Antibody Fv variants against an HK97 gp10 family phage protein

The Fv covered a mostly helical surface of its target, a phage protein of the HK97 gp10 family, where aliphatic side chains lay alongside lysines and glutamines. All structures and binding effects described here were predicted by a model, and none was measured in an experiment.

Target sequence: MKMSDYLRQGKSENYQDAEAKGLLKAGEVAALLTKQFKTKILAKELSVFATEWHHAGVFAGSRNGKLIGRKVYFFAAADVQHISLEKILANREKAAAKPPVDNTPVQGWYTQFFRMTDPVTRRNISKPFIGIYKGPASKAPKGFKALADDAFEAAEKLRGKELKPGESPRF

Starting Fv: VH: QVQLQESGPGLVKPSQTLSLTCSFSGFSLNDALILIGWIRQPSGKGLEWLAHINSKGITHYNPSLKSRLTISKDTSKNQVSLKITSVTAADTAVYFCARDLIKKSNFDSWGQGTLVTVSS VL: DIQMTQSTSSLSASVGDRVTITCRASQSIDSKLNWYQQKPGKAVKLLIYWASTLQSGVPSRFSGSGSGTDYTLTISSLQQEDFATYFCQQNESNPETFGQGTKLEIK

Co-folded model of the target and the binder:
């Protein structure tokens, strides 16, 4: 059974549910707070306030069982009424003080998990695959294992291969 | 066409609660970026903003009056209401409701106003 | 609170005149200024927003200018229907505040 058999088209179920409940999108909240505080508030600054289960970011779309598109954050009106300008400004100061990013080039592999819906059982399942990464060290995925050039070439040929239980690939 | 109309009691005694209703037509309060607000004008004086509400129940109040104001909506009737508690003669004014379009930051459509007098 | 001052409370003019109404803010408002027209018994009408942007449906004889603390509304050729009271309003700081108005009367 291929991953494409799990996909369905249109908006994701969680996105549709949030819309049906009349929740606010981060862009709408940013506009309301900009009017209230008389200073520009960016939608990207609001995800920290979406900490409750009904505020979690959701993918906007679904295609053949695969969640697609950007994550969208939703907010209840009551939660918006409690967002403070003081906290937003403090978070801006923390972001400005972040240490330098480690740009050392690395290459290697990691266990990449894909979530999918089994069309027979209708359960959400997660399957492990060989993932490949080459780029700055600061953006390496969790569980990343660095590989020298020849081992990396070998691992690249196996990109996207499913890992069986107990399997430990060697490159 | 967009229309707003205020209704109120005309006369209110001191210490009572003043209740106002804004009925509107030509649009629906169904966009989170549209606000319905209240502005008042005491006789011979300038205009004073009081409160706003949007389609999702987000409210803003004039800080100097916040403890006495409550704004609410009835979406099924296309109405927005304002209550002012513990009124005094200083609350005597013409009361307007208006539509505020957040994207343009202005009151683009107003009602004709309703006079409320606070007198013993 | 930002105070808005319209130094002229009443102004007399004739049809065809060029009229200028002024508004001063107690501190800079960064062109976040609106102009409104008020006639007795009628709904208040938005004329200008963002200091100089003409609202849809407002005649082109109305214009706005200014920056910082000093703003003006200009009517280039006064018409009979323009006799009214004009208010400025700032949107830089909460609470939003209005000028006390300038009444434009027929000479």

Binder residues are marked HC (heavy chain) or LC (light chain), and unmarked residues belong to the target. Numbering runs sequentially along each chain and follows no antibody scheme. Each variant was made from, and compared with, the best design up to that point, called the parent.

1. HC I102V shortened a CDR-H3 isoleucine that lay against Ala31, Leu32 and Lys35. The variant outperformed the starting Fv in silico and became the parent. Valine kept the same partners, and HC Leu33 gained a contact with Leu32, so removing a methyl group may have let the neighbouring loop settle closer to the helix.

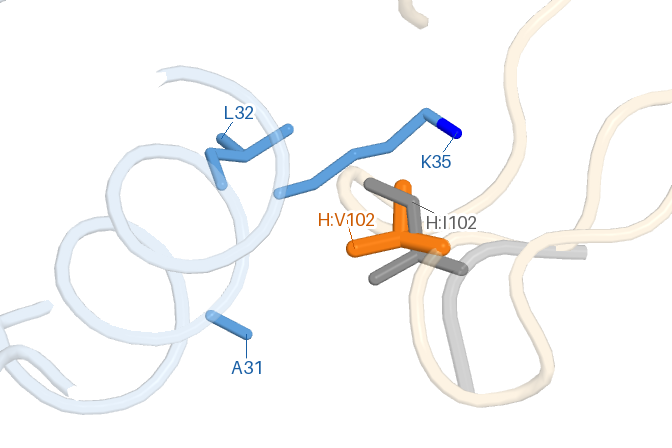
HC I102V beside Ala31, Leu32 and Lys35, with the old side chain in gray, the new one in orange and target residues in blue. Dashes in these pictures mark polar contacts in a single prediction; the text follows the consensus of the predictions, so the two can differ.

2. HC H60T replaced a CDR-H2 histidine that rested on Gln36 and hydrogen-bonded to it. The modelled interaction got stronger, and the mutation was kept. Threonine only grazed Gln36, but HC Lys56 gained a hydrogen bond to the Gly22 backbone. Losing the ring possibly allowed the loop to sit more comfortably.

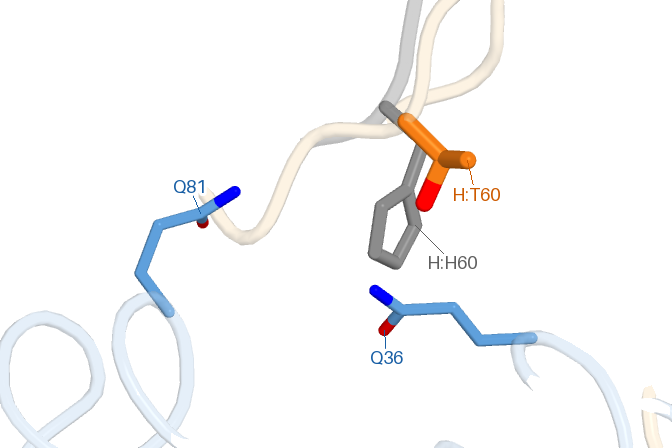
HC H60T with Gln36 and Gln81.

3. HC T59H was paired with LC E96W. The CDR-H2 threonine had hydrogen-bonded to Gln81 through its backbone, and the CDR-L3 glutamate had formed salt bridges with Lys35 and Lys38. By the model, this variant was far less likely to bind, and it was dropped. It could not be placed reliably on the target. Lost charge pairing was a plausible cause, although this variant did not separate the two mutations.

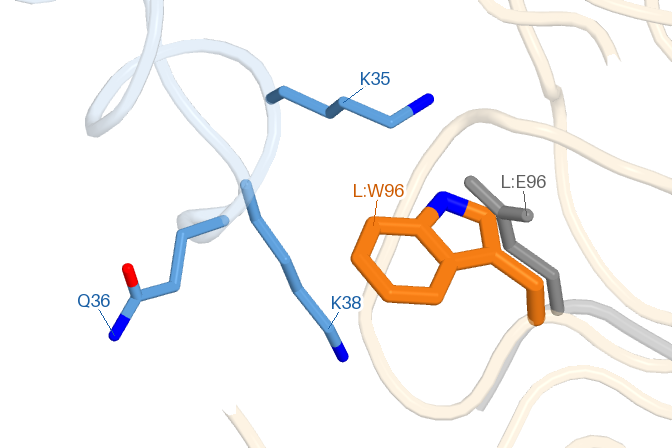
LC E96W with Lys35, Gln36 and Lys38.

4. HC T59D put an acid at the position whose backbone bonded to Gln81. The variant underperformed in silico, so the parent stayed. Aspartate made only marginal contact with Gln81 and the hydrogen bond was gone, suggesting that the side chain influenced how the backbone lay.

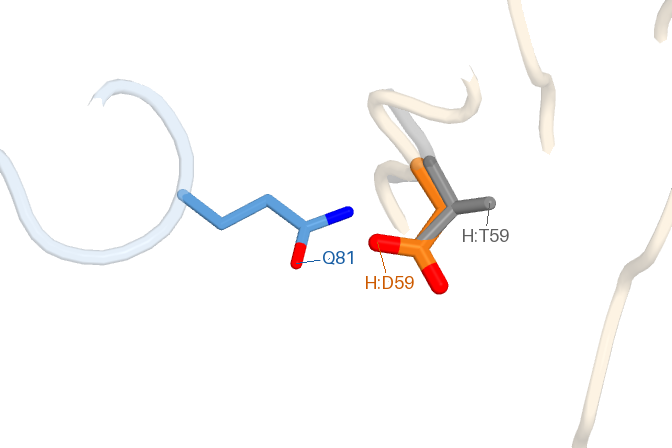
HC T59D next to Gln81.

5. HC K56N and HC D100Q neutralized a CDR-H2 lysine that contacted Gly22 and Leu24 and a CDR-H3 aspartate that formed a salt bridge with Lys35. The result was expected to be a much weaker binder and was set aside. No dependable binding mode emerged. Glutamine lacks the charge to pair with Lys35, but either mutation could have contributed.

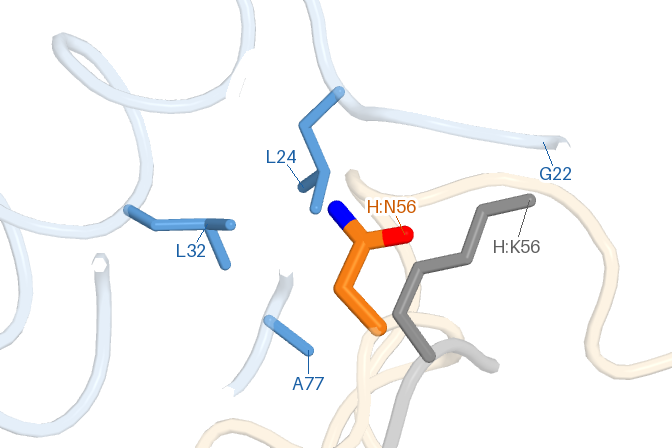
HC K56N laid onto the parent's pose, near Gly22, Leu24, Leu32 and Ala77.

6. HC N54G removed a CDR-H2 side chain that only brushed Leu24 and Leu32. The modelled interaction weakened, and the asparagine was retained. Glycine made no lasting target contact, and HC Ile58 lost Leu24, although HC Ala32 now met Glu28 and HC His52 met Lys35. The asparagine may have helped hold the loop in shape.

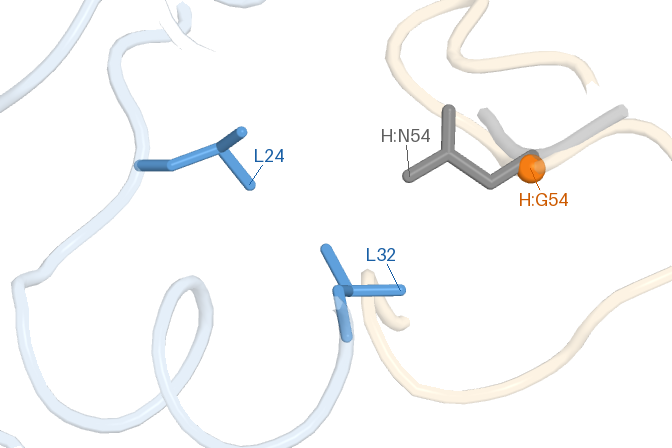
HC N54G with Leu24 and Leu32.

7. HC D100E lengthened the acid that paired with Lys35. Predicted binding was about the same, and the parent was unchanged. Glutamate kept the salt bridge and also lay along the lysine, while HC Ser105 gained a hydrogen bond to Lys35 and the LC Asn91 backbone gained one to Lys38. Charge seemed to matter more here than length, and the added contacts brought no evident benefit.

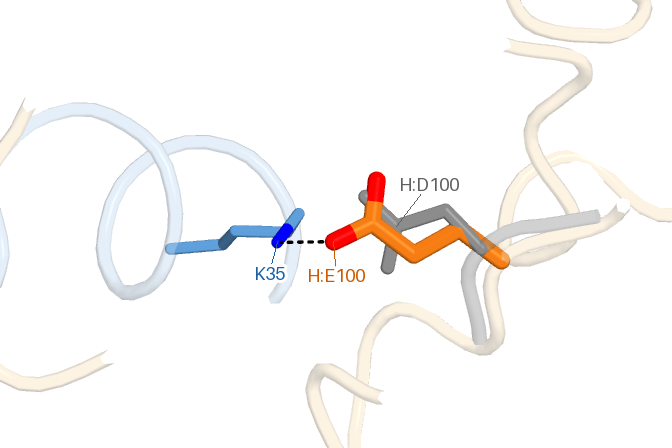
HC D100E beside Lys35.

8. LC E96Y exchanged the glutamate bridging Lys35 and Lys38 for tyrosine. This variant underperformed by a wide margin in silico and was discarded. The model found no convincing placement for it, probably because a bulky, neutral ring could not substitute for a carboxylate between two lysines.

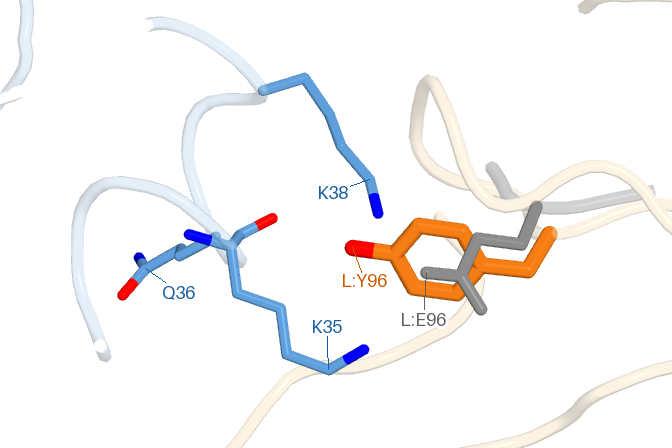
LC E96Y superimposed on the parent's pose, with Lys35, Gln36 and Lys38.

9. HC I58R introduced arginine where a CDR-H2 isoleucine nestled against Leu24, Ala77 and Val80. The model rated binding far less likely, so the isoleucine stayed. The variant's position on the target was uncertain. A long, charged side chain was presumably a poor match for this hydrophobic patch.

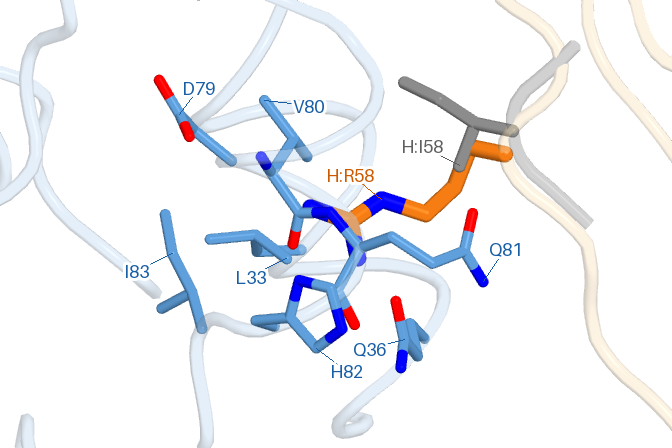
HC I58R laid onto the parent's pose, with target residues including Gln36, Asp79, Val80 and Gln81.

10. HC V102G came together with LC N94D. The valine had touched Ala31, Leu32 and Lys35, while the CDR-L3 asparagine had bonded to the Gln36 backbone and leaned on Lys38. The modelled interaction became much weaker, and neither mutation was kept. No trustworthy complex was predicted. Glycine gave up hydrophobic bulk and aspartate gave up a hydrogen-bond donor, and either loss might have been responsible.

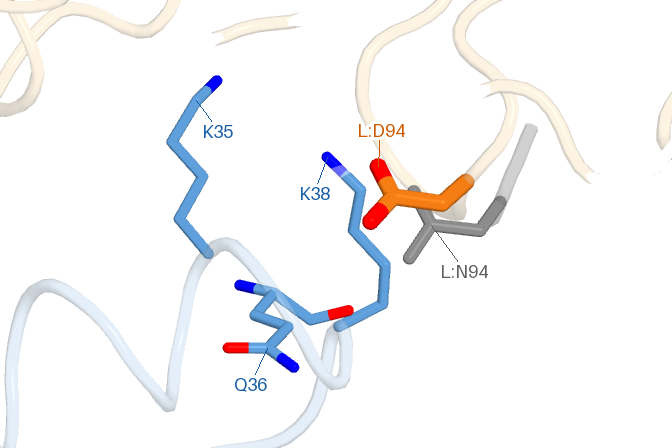
LC N94D overlaid on the parent's pose, with Lys35, Gln36 and Lys38.

11. LC E96W, this time alone, replaced the glutamate that paired with Lys35 and Lys38. A much weaker binder was predicted, and the parent stood. Again the Fv could not be positioned with confidence, consistent with a need for the salt bridges. This mutation was enough to account for variant 3, leaving the effect of HC T59H unknown.

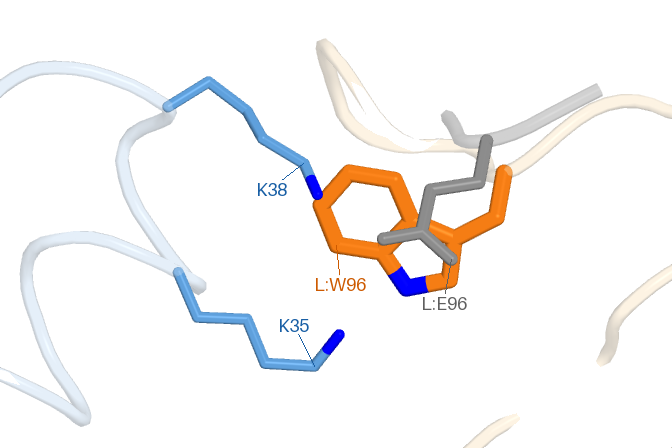
LC E96W laid onto the parent's pose, beside Lys35 and Lys38.

12. HC N54M put a longer, nonpolar side chain at the position that skimmed Leu24 and Leu32. In silico it greatly underperformed, and it was not carried forward. Methionine reached Leu32, but HC Lys56 lost its bond to Gly22 and HC Ile58 lost Leu24. Glycine had also cost the latter contact, which supported a role for asparagine in positioning CDR-H2.

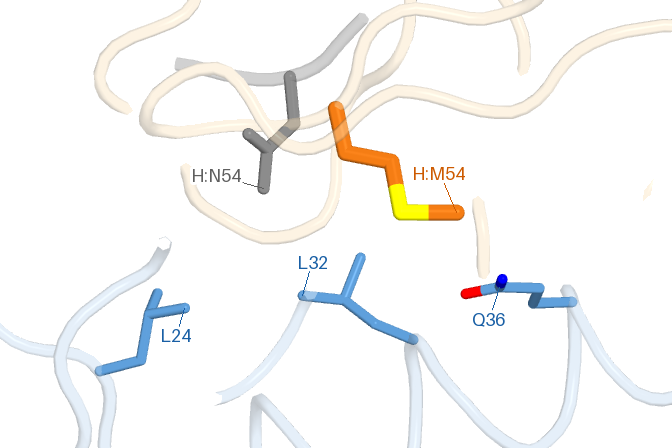
HC N54M with Leu24, Leu32 and Gln36.

13. HC T60D and LC N91W changed two residues at the fringe of contact, the threonine near Gln36 and the CDR-L3 asparagine near Lys38. The variant was more likely to bind, by the model, and became the parent. Aspartate sat against Gln36, tryptophan hardly reached Lys38, and HC and LC neighbours were otherwise little changed apart from a new hydrogen bond from LC Asn94 to Lys38. These contacts may have helped, but neither mutation could be credited separately.

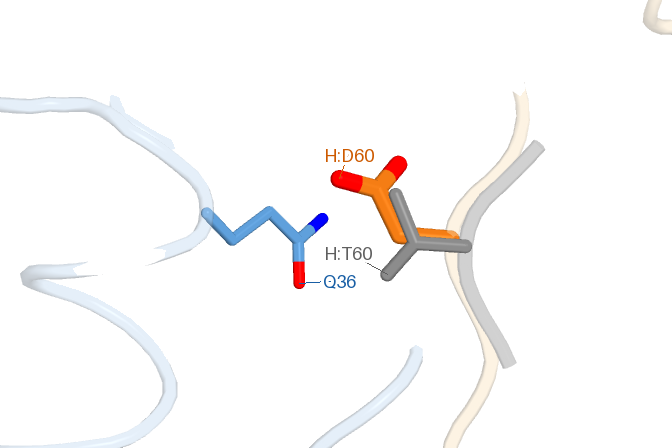
HC T60D next to Gln36.

14. HC V102I restored isoleucine in place of the valine contacting Ala31, Leu32 and Lys35. The modelled interaction got far weaker, so valine remained. Isoleucine touched the same residues and HC His52 gained a contact with Lys35, but HC Leu33 lost Leu32. This mirrored variant 1 and suggested that the extra methyl group held CDR-H1 away from Leu32.

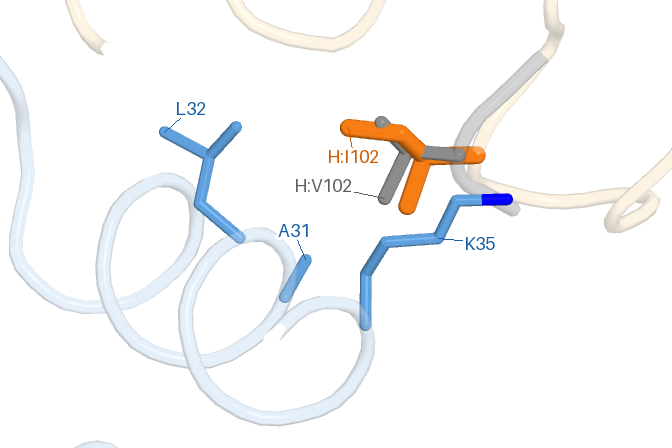
HC V102I with Ala31, Leu32 and Lys35.

15. HC D100K reversed the charge facing Lys35, and LC E96D shortened the acid spanning Lys35 and Lys38. The combination was expected to bind much more weakly and was dropped. Its docking geometry was unreliable. Repulsion between lysines was a likely cause, though the shorter reach of aspartate could also have mattered.

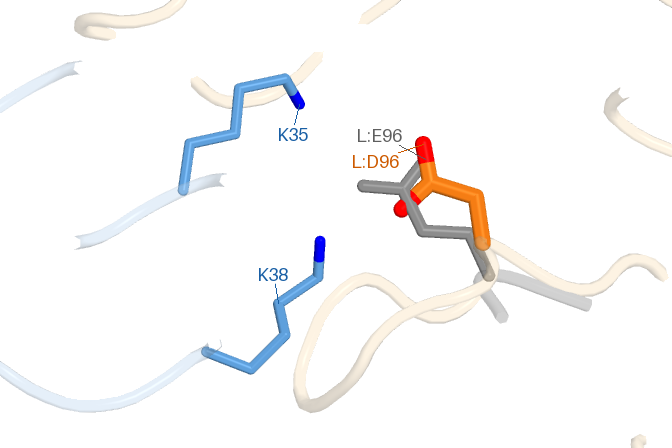
LC E96D superimposed on the parent's pose, with Lys35 and Lys38.

16. HC D60M swapped the aspartate lying against Gln36 for methionine. The variant performed about as well as the parent in silico and did not replace it. Methionine kept the contact, and HC His52 gained a hydrogen bond to Gln36. A negative charge therefore appeared unnecessary at this position.

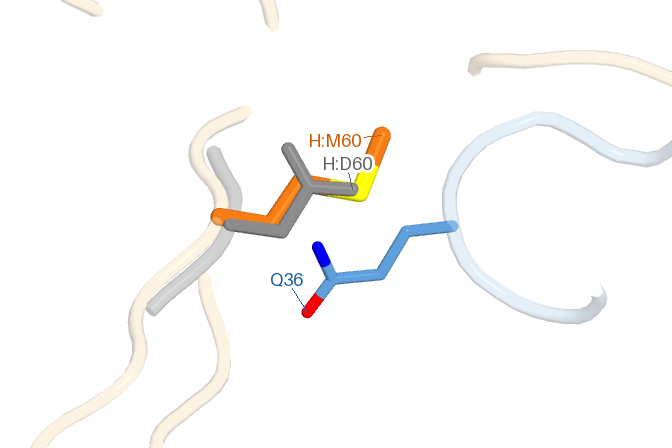
HC D60M beside Gln36.

17. HC T59N altered a threonine that, in this parent, hydrogen-bonded to Gln81 through both backbone and side chain. The modelled interaction was essentially unchanged, and threonine was kept. Asparagine preserved both kinds of bond. Set beside the similarly sized aspartate of variant 4, it pointed to a preference for a neutral polar residue.

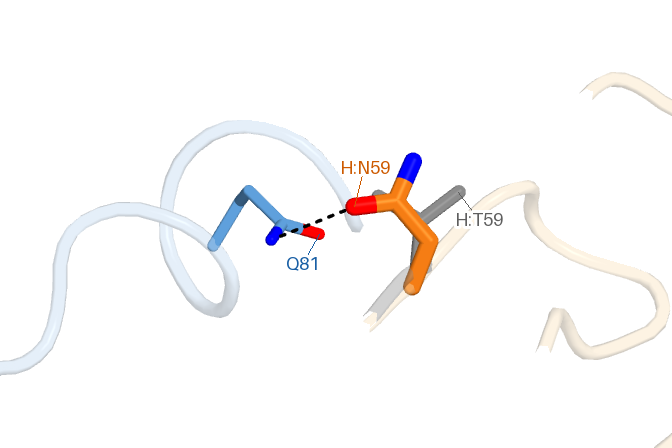
HC T59N with Gln81.

The best design overall was variant 13, which differed from the start by HC H60D, HC I102V and LC N91W. It was expected to be a much stronger binder than the starting Fv, and its interface was predicted with confidence.

Final Fv: VH: QVQLQESGPGLVKPSQTLSLTCSFSGFSLNDALILIGWIRQPSGKGLEWLAHINSKGITDYNPSLKSRLTISKDTSKNQVSLKITSVTAADTAVYFCARDLVKKSNFDSWGQGTLVTVSS VL: DIQMTQSTSSLSASVGDRVTITCRASQSIDSKLNWYQQKPGKAVKLLIYWASTLQSGVPSRFSGSGSGTDYTLTISSLQQEDFATYFCQQWESNPETFGQGTKLEIK

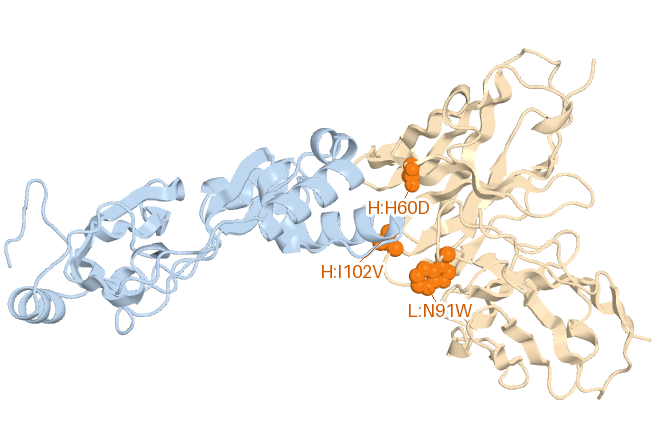
The whole final complex, with the target in pale blue, the Fv in pale orange and the side chains that differ from the start as orange spheres.

Against this target, the predictions favored acids facing Lys35 and Lys38: glutamate at LC 96 and either aspartate or glutamate at HC 100, with LC Asn94 hydrogen-bonding alongside. They also favored closely fitted aliphatic residues, namely HC Ile58 on the patch of Leu24, Ala77 and Val80, and valine rather than isoleucine at HC 102, sharing Ala31 and Leu32 with HC Leu33. In CDR-H2 they preferred asparagine at HC 54 and threonine or asparagine at HC 59, while HC 60 accepted aspartate or methionine in the presence of LC Trp91. They argued against aromatic rings at LC 96, arginine at HC 58, aspartate at HC 59, glycine or methionine at HC 54 and, on the evidence of paired mutations only, removal of the acid at HC 100.